The target is the eukaryotic 60S ribosomal protein L27, a component of the large ribosomal subunit. The site on it is formed mostly by loops and strands, and mixes nonpolar residues with lysines and arginines. The binder is a nanobody (VHH) of 119 residues, numbered sequentially along its chain, as is the target. All structures and binding effects described here come from computation, not measurement.

Target sequence: MVKFLKPNKAVVLLQGRFAGRKAVIVRSFDDGTRDRPYGHCLVAGIAKYPKKVIRKDSAKKTAKKSRVKAFIKLVNYNHIMPTRYTLDVDLKDVVSPDVLQSRDKKVTAAKETKKKLEERFKTGKNRWFFSKLRF

Starting binder sequence: QVQLAETGGGLVQPGGARTLSCAASESILFAFKLGWYRQAPGKPRELVAEILGLAITTYGDSLKGRFTISRDNAANTVNLQMNNLAPEDTALYYCNAVYLEDDGLVDYWGQGTQVTVSS

Computed backbone of the complex, before any changes:
């Protein structure tokens, strides 16, 4: 069970403000921490999904449709659903637990995460991750 | 295509206990939700118990304490322990599993197992 909750695993959040949203694990704390003495993980996820891009769209329209809004959150293992999918976007250099202790750092980390996710979306890879879950 | 098979139903004396088991044809480790529902004659189907994700349980009204849902990942089953059974618990009990598939969440249901508590 815990071995499937490792960095680059794609998950779906089950509770909270972002319930139903797809996210990727950046770092896992299987044994917890002092402040959170339970299994939890740092995730980066999609707050606003990009829209479908079609071949006839102008460059400006394509750029607008490709926008992503990201969030960063610590999540209890019980509040995520692991999936079989992975997302190998390197986020560990911009997302860490300490960015969550400052609004300015959190905003900066979310902006850098957004940039990396938008770059991946534009490659056409990981289509499942960038699609809204039908509920 | 996920198939669910319930076992453990039958006739039970009042105050008795019974364990229902549901075997799934796919790994329940990746089930989004696992649950037990029941339907008595002339009544709508109602929630008995469910597990959301790995461990978040919810029980139908007044059933917590008497009924316990659990998952057995090694056996790939979801189980319902029922204690202190009463005639009001007589119903057809259904296993439900919701899997996350490529197109979204898909519900699967078993055919049901009858539990009858003698009056």
């Amino acid at each position: 069970m815990v071995k499937f909750l490792k960095p680059n695993k794609a998950v779906v959040l089950l509770q909270g403000r972002f319930a139903g949203r797809k996210a990727v694990i950046v770092r896992s704390f299987d044994d917890g921490t002092r402040d959170r003495p339970y299994g939890h993980c740092l995730v980066a996820g999609i707050a606003k999904y990009p829209k479908k891009v079609i071949r006839k769209d102008s460059a400006k329209k394509t750029a607008k449709k490709s926008r992503v809004k990201a969030f960063i959150k610590l999540v209890n293992y019980n509040h995520i659903m692991p999936t079989r999918y992975t997302l190998d976007v390197d986020l560990k250099d911009v997302v860490s637990p300490d960015v969550l202790q400052s609004r300015d750092k959190k905003v900066t980390a979310a902006k850098e995460t957004k940039k990396k996710l938008e770059e991946r979306f534009k490659t056409g890879k990981n289509r499942w991750f960038f699609s809204k879950l039908r509920f | 295509q996920v198939q669910l098979a319930e076992t453990g139903g039958g006739l039970v004396q009042p105050g008795g206990a019974r364990t229902l088991s549901c075997a799934a044809s796919e790994s329940i480790l990746f089930a989004f939700k696992l649950g037990w529902y029941r339907q008595a004659p002339g009544k709508p189907r109602e929630l008995v118990a469910e597990i959301l994700g790995l461990a978040i349980t919810t029980y139908g009204d007044s059933l917590k304490g008497r009924f316990t849902i659990s998952r057995d990942n090694a056996a790939n089953t979801v189980n319902l322990q029922m204690n202190n059974l009463a005639p009001e618990d007589t119903a057809l009990y259904y296993c439900n599993a919701v899997y996350l598939e490529d197109d979204g969440l898909v519900d699967y249901w078993g055919q049901g197992t009858q539990v009858t508590v003698s009056s």

The starting design meets the target through all three of its variable loops, mainly with nonpolar side chains. These are Leu29, Phe30 and Phe32 in CDR1; Leu52, Leu54, Ala55 and Ile56 in CDR2; and Leu100 and Leu105 in CDR3, where Asp102 adds a hydrogen bond to target Tyr85. Each trial is made on the best design so far and compared with it.

## Trial 1: Position 54

Binder Leu54, in CDR2, rests against target Met1 and is mutated to Val. The mutation is expected to weaken the complex. The variant has no reliably modelled binding position, so its contacts cannot be described. Valine is shorter than leucine and branches closer to the backbone, so it may fail to reach the target surface. Leu54 stays.

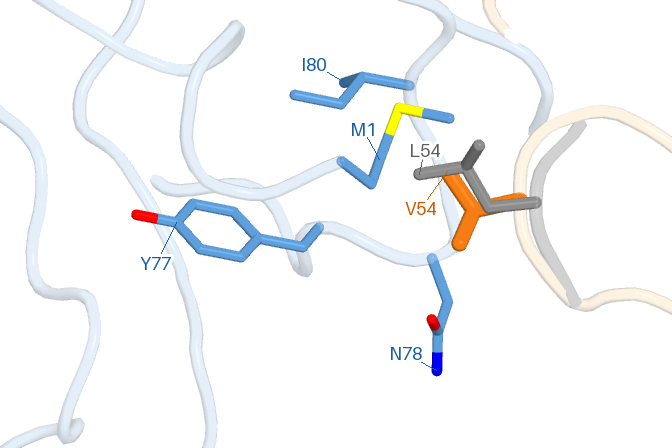
Binder Leu54 to Val near target Met1, Tyr77, Asn78 and Ile80, with the old side chain in gray, the new one in orange and target residues in blue. Here and below, any dashes link polar atoms that lie close in one sampled model; the description keeps to bonds found in a majority of the models.

## Trial 2: Position 29

Binder Leu29, in CDR1, lies against target Met1 and Phe4 and is mutated to Arg. The result is a predicted loss of affinity. Again, the binder cannot be placed on the target with confidence. A likely reason is that a charged group is costly to bury against methionine and phenylalanine, which offer it no compensating charge. The mutation is dropped.

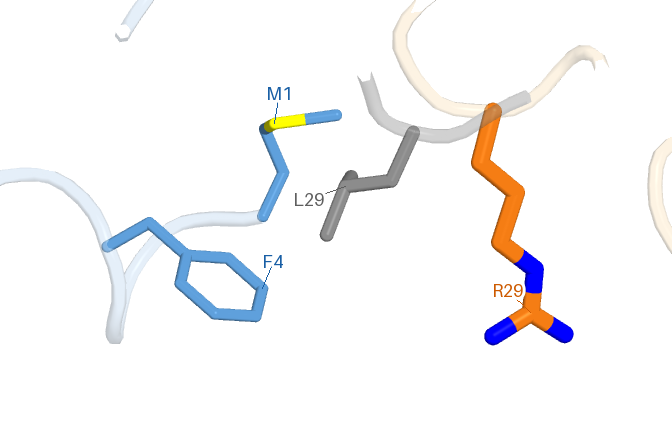
Binder Leu29 to Arg, shown with target Met1 and Phe4.

## Trial 3: Position 107

Binder Asp107, in CDR3, has no persistent contact with the target and is mutated to Ser. With this mutation, binding is predicted to stay about the same. Serine makes no lasting contact either, which suggests that the position is too far from the interface for its charge to matter much. Asp107 is retained.

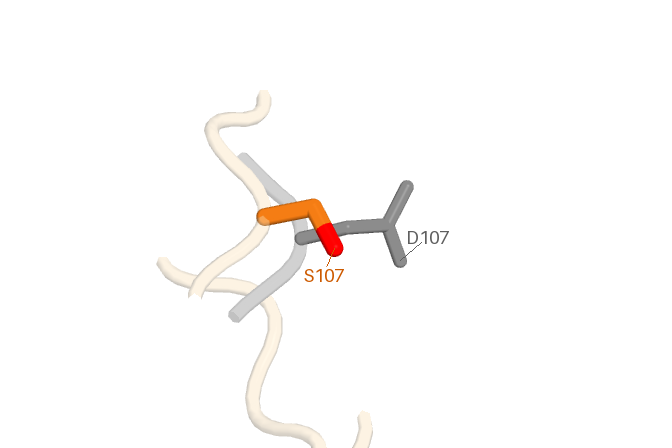
Binder Asp107 to Ser, with no target residue close enough to be drawn.

## Trial 4: Position 56

Binder Ile56, in CDR2, packs against target Gln15 and His79 and is mutated to Gln. The variant keeps roughly the same predicted affinity. The glutamine forms hydrogen bonds to target Gln15 and to the backbone of target Asn78, while binder Leu54 shifts from target Met1 to Phe4. The new bonds may only repay the lost packing and the cost of stripping water from the amide. The starting design remains the best so far.

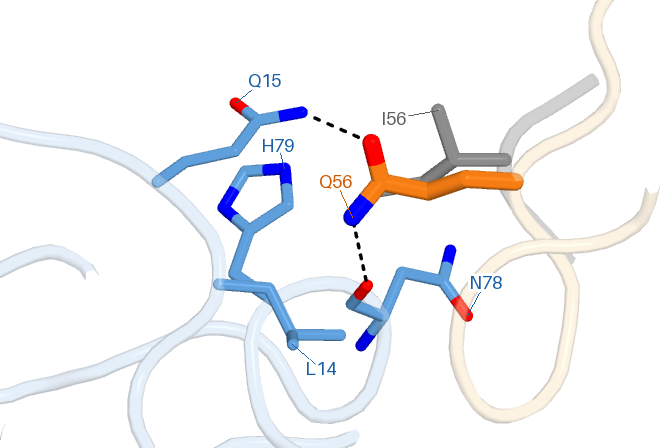
Binder Ile56 to Gln, shown with target Leu14, Gln15, Asn78 and His79.

## Trial 5: Position 105

Binder Leu105, in CDR3, touches target Phe135 and is mutated to Met. In the model, this form grips the target about as tightly. Methionine preserves the contact with Phe135, although binder Leu29 loses touch with target Met1. Leucine and methionine are nonpolar and similar in volume, which probably lets either serve here. The mutation is not carried forward.

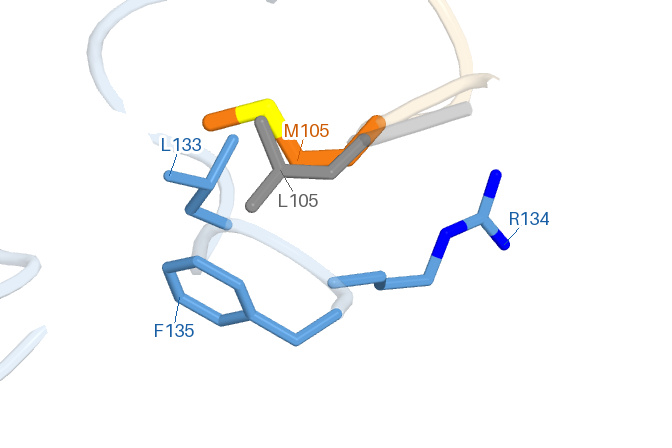
Binder Leu105 to Met, shown with target Leu133, Arg134 and Phe135.

## Trial 6: Positions 29 and 32

Two CDR1 mutations are made together, Leu29 to Met and Phe32 to Tyr. Leu29 contacts target Met1 and Phe4, and Phe32 sits against target Leu14, Met81 and Phe135. The pair is expected to strengthen the complex.

Both new residues keep the partners of the old ones, and binder Leu52 loses its packing against target Leu14. Methionine offers a more flexible nonpolar chain, and tyrosine keeps the aromatic ring while adding a hydroxyl. The contacts do not explain the gain, and neither mutation can be credited alone. This variant becomes the best design so far.

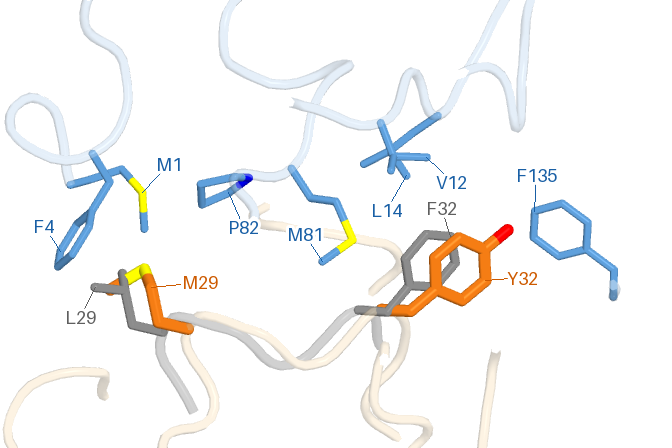
Binder Leu29 to Met and Phe32 to Tyr, shown with target residues including Met1, Phe4, Leu14, Met81 and Phe135.

## Trial 7: Position 30

Binder Phe30, in CDR1, now lies against target Pro82 and Thr83 and is mutated to His. The variant shows a predicted drop in affinity. Histidine contacts target Arg84 in place of those residues. Its smaller, more polar ring probably covers the proline and threonine less well than a phenyl ring does. Phe30 stays.

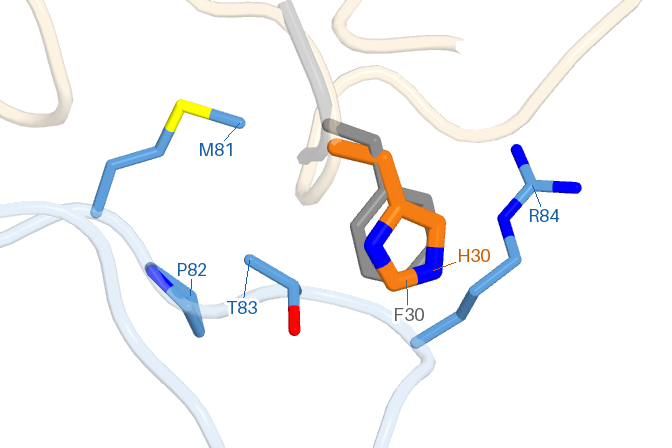
Binder Phe30 to His, shown with target Met81, Pro82, Thr83 and Arg84.

## Trial 8: Positions 53 and 104

Binder Gly53 in CDR2 is mutated to Met, and Gly104 in CDR3 to Val. The glycines only graze the target, at Leu14 and Leu133 respectively. If both mutations are introduced, binding is predicted to weaken greatly.

No dependable arrangement of the complex emerges. Glycine takes up little room and permits backbone angles that other residues disfavor, so either replacement could crowd the interface or distort its loop. The trial does not show which is responsible, and both are discarded.

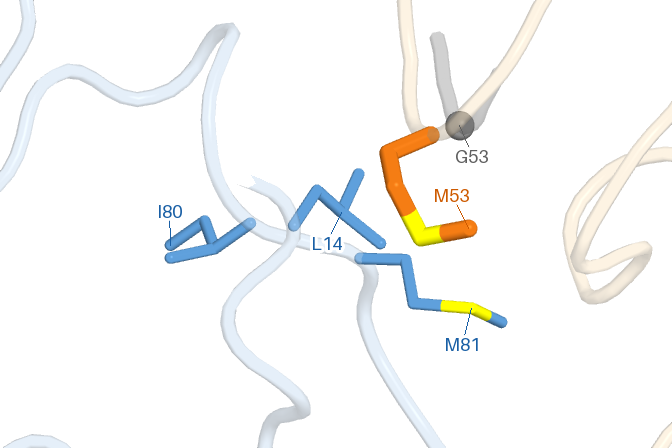
Binder Gly53 to Met, with the variant laid onto the earlier design's pose, shown with target Leu14, Ile80 and Met81.

## Trial 9: Positions 32 and 55

Binder Tyr32 in CDR1 is mutated to Thr, and Ala55 in CDR2 to Ile. Tyr32 packs against target Leu14, Met81 and Phe135, while Ala55 only brushes target Asn78. The variant suffers a large loss of predicted affinity.

Its position on the target is uncertain. Threonine is probably too small to fill the space occupied by the aromatic ring, but the bulkier isoleucine could also crowd target Asn78, and the two effects cannot be separated. Neither mutation is kept.

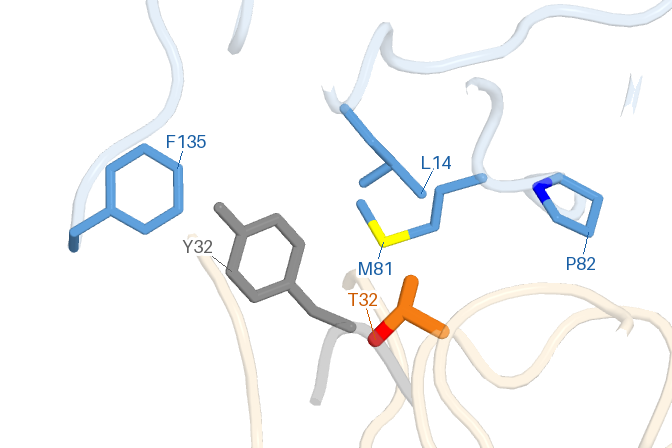
Binder Tyr32 to Thr, shown with target Leu14, Met81, Pro82 and Phe135.

## Trial 10: Position 104

Binder Gly104, in marginal contact with target Leu133, is mutated to Arg. This form is predicted to grip the target more tightly.

The arginine itself only skims target Arg134, a residue of like charge, and the larger changes occur nearby in CDR3. Binder Asp103 gains a salt bridge to target Lys22 and a hydrogen bond to target Trp128, and binder Asp102 gains a backbone hydrogen bond with Trp128. In exchange, Asp102 gives up a salt bridge to target Arg84 and its hydrogen bond to target Tyr85, and binder Leu100 leaves target Thr83.

The benefit therefore seems to come from a repositioned loop. Glycine is evidently not required at 104, so the loss in trial 8 may reflect Met53 or the branched shape of valine. Arg104 joins the best design so far.

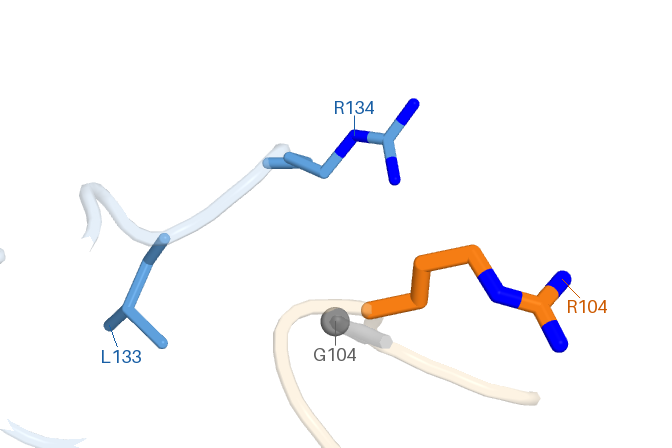
Binder Gly104 to Arg, shown with target Leu133 and Arg134.

## Trial 11: Position 100

Binder Leu100, in CDR3, now contacts target Met81 and Leu133 and is mutated to Ile. The mutation is expected to strengthen the complex substantially.

Isoleucine keeps those contacts and also reaches target Phe135, while the backbone hydrogen bond between binder Asp102 and target Trp128 disappears. Leucine and isoleucine are isomers, so the gain probably comes from shape. Branching nearer the backbone appears to fit this nonpolar cluster more closely. Ile100 is carried forward.

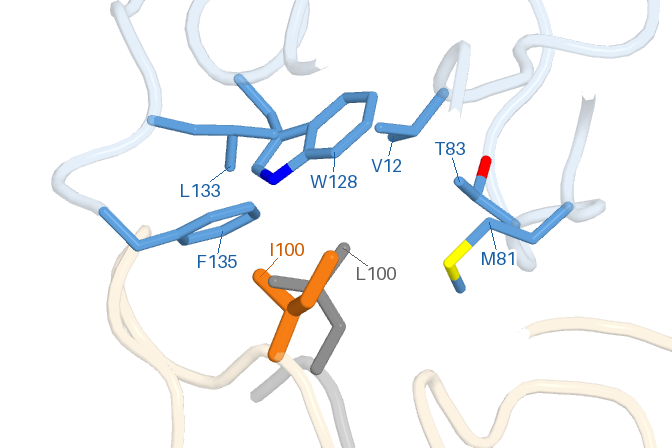
Binder Leu100 to Ile, shown with target Val12, Met81, Thr83, Trp128, Leu133 and Phe135.

## Trial 12: Position 52

Binder Leu52, in CDR2, makes only light contact with target Leu14 and is mutated to Tyr. The outcome is a large predicted loss of affinity.

Tyrosine makes no more contact with Leu14 than leucine does. Binder Ile100 loses target Phe135, and binder Asp102 regains its backbone hydrogen bond with target Trp128, reversing the changes of trial 11. The large ring may disturb how the binder seats on the nonpolar cluster, though no direct clash is identified. Leu52 stays.

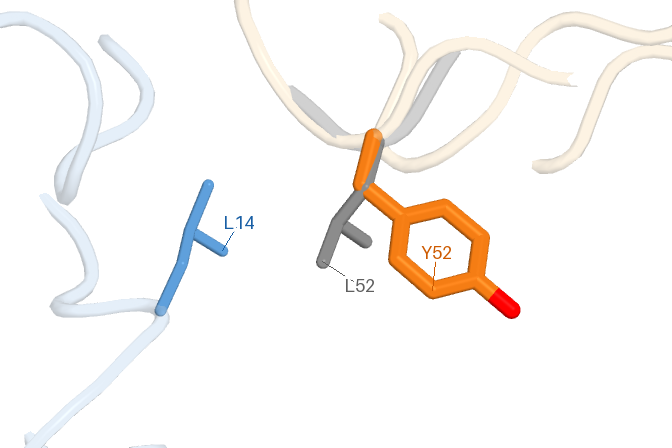
Binder Leu52 to Tyr, shown with target Leu14.

## Trial 13: Position 105

Binder Leu105, still against target Phe135, is mutated to Phe. With this mutation, binding is predicted to weaken.

The new ring touches target Leu133 as well as Phe135, and binder Ile56 picks up target Asn78. However, binder Tyr32 and Ile100 both lose contact with Phe135. Since flexible methionine is tolerated here, the likely problem is a larger, rigid ring that competes with its neighbors for the same target residue. The mutation is dropped.

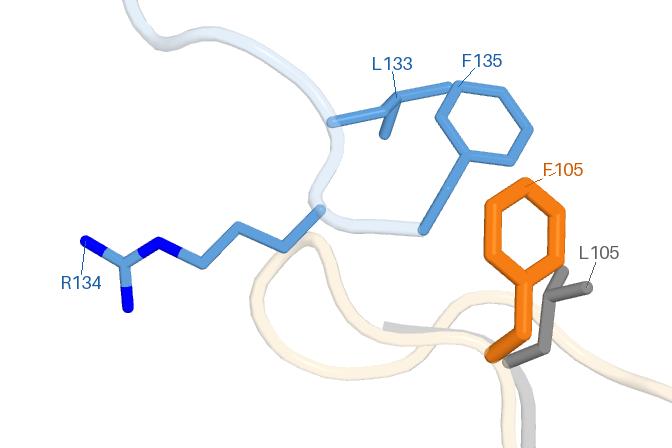
Binder Leu105 to Phe, shown with target Leu133, Arg134 and Phe135.

## Trial 14: Positions 29 and 56

Binder Met29 in CDR1 is returned to Leu, and Ile56 in CDR2 is mutated to Val. At this stage Met29 touches target Phe4 and Ile56 touches target Gln15. The variant gains predicted affinity.

Leu29 contacts target Pro82 as well as Phe4, Val56 packs against target Asn78, and binder Leu54 gains contact with Phe4. The two loops may settle more closely around Phe4, although the mutations cannot be judged separately. The result does suggest that Met29 is not essential. Both mutations enter the best design so far.

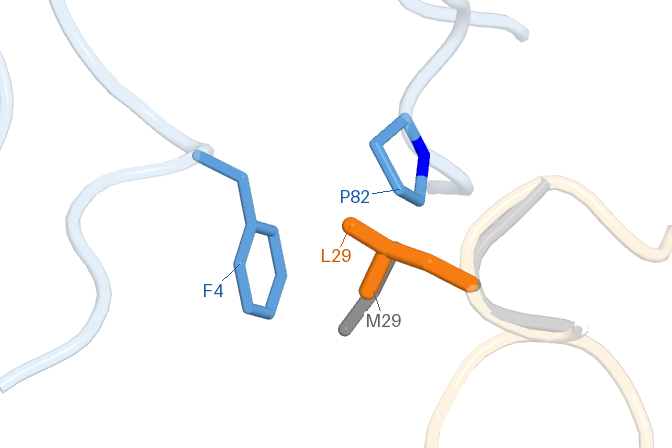
Binder Met29 to Leu, shown with target Phe4 and Pro82.

## Trial 15: Position 102

Binder Asp102, in CDR3, now has a backbone hydrogen bond with target Arg134 and is mutated to Tyr. This form is predicted to hold the target about as tightly.

Tyr102 packs against target Trp128 and makes a backbone hydrogen bond with it. Binder Asp103 moves to pack against target Arg134 and form a salt bridge with it, giving up its interactions with target Lys22, Ser131 and Lys132. The gains and losses appear to cancel, and Asp102 is retained.

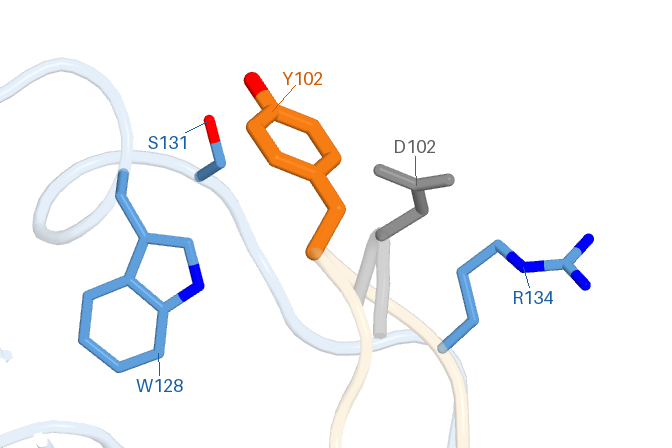
Binder Asp102 to Tyr, shown with target Trp128, Ser131 and Arg134.

## The resulting design

The best design overall is that of trial 14. It differs from the start by Phe32 to Tyr, Ile56 to Val, Leu100 to Ile and Gly104 to Arg. It is predicted to bind far better than the starting design, and its interface is modelled with confidence.

Final binder sequence: QVQLAETGGGLVQPGGARTLSCAASESILFAYKLGWYRQAPGKPRELVAEILGLAVTTYGDSLKGRFTISRDNAANTVNLQMNNLAPEDTALYYCNAVYIEDDRLVDYWGQGTQVTVSS

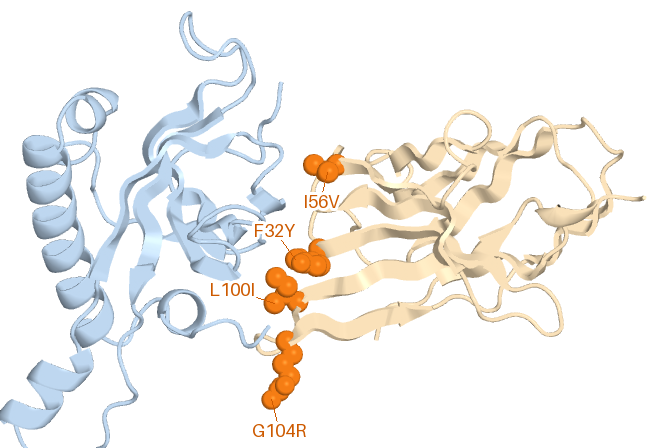
The whole final complex, with the target in pale blue, the binder in pale orange and the side chains that differ from the start as orange spheres.

## What the target wants from a binder

The predictions favor a closely fitted nonpolar core around target Leu14, Met81, Leu133 and Phe135. Binder positions 32, 100 and 105 all meet at Phe135. The favored designs have an aromatic ring at 32, isoleucine in preference to leucine at 100, and a medium-sized nonpolar residue such as leucine or methionine at 105.

A second patch, around target Phe4 and Pro82, suits leucine or methionine at binder position 29, phenylalanine at 30 and leucine at 54. Position 56 is more permissive, accepting nonpolar or amide side chains.

At the polar edge, the predictions favor arginine at binder position 104, apparently for its effect on the loop. In that setting, binder Asp103 forms a salt bridge with target Lys22 and hydrogen bonds with target Ser131 and the backbone of Arg134. Binder positions 102 and 107 tolerate the replacements tried.

The predictions disfavor a positive charge at binder position 29, histidine at 30, the shorter valine at 54, and aromatic bulk at 52 or 105. Met53 with Val104, and Thr32 with Ile55, are strongly disfavored as pairs. Added contacts bring no predicted benefit when they come at the expense of the packing around target Phe135.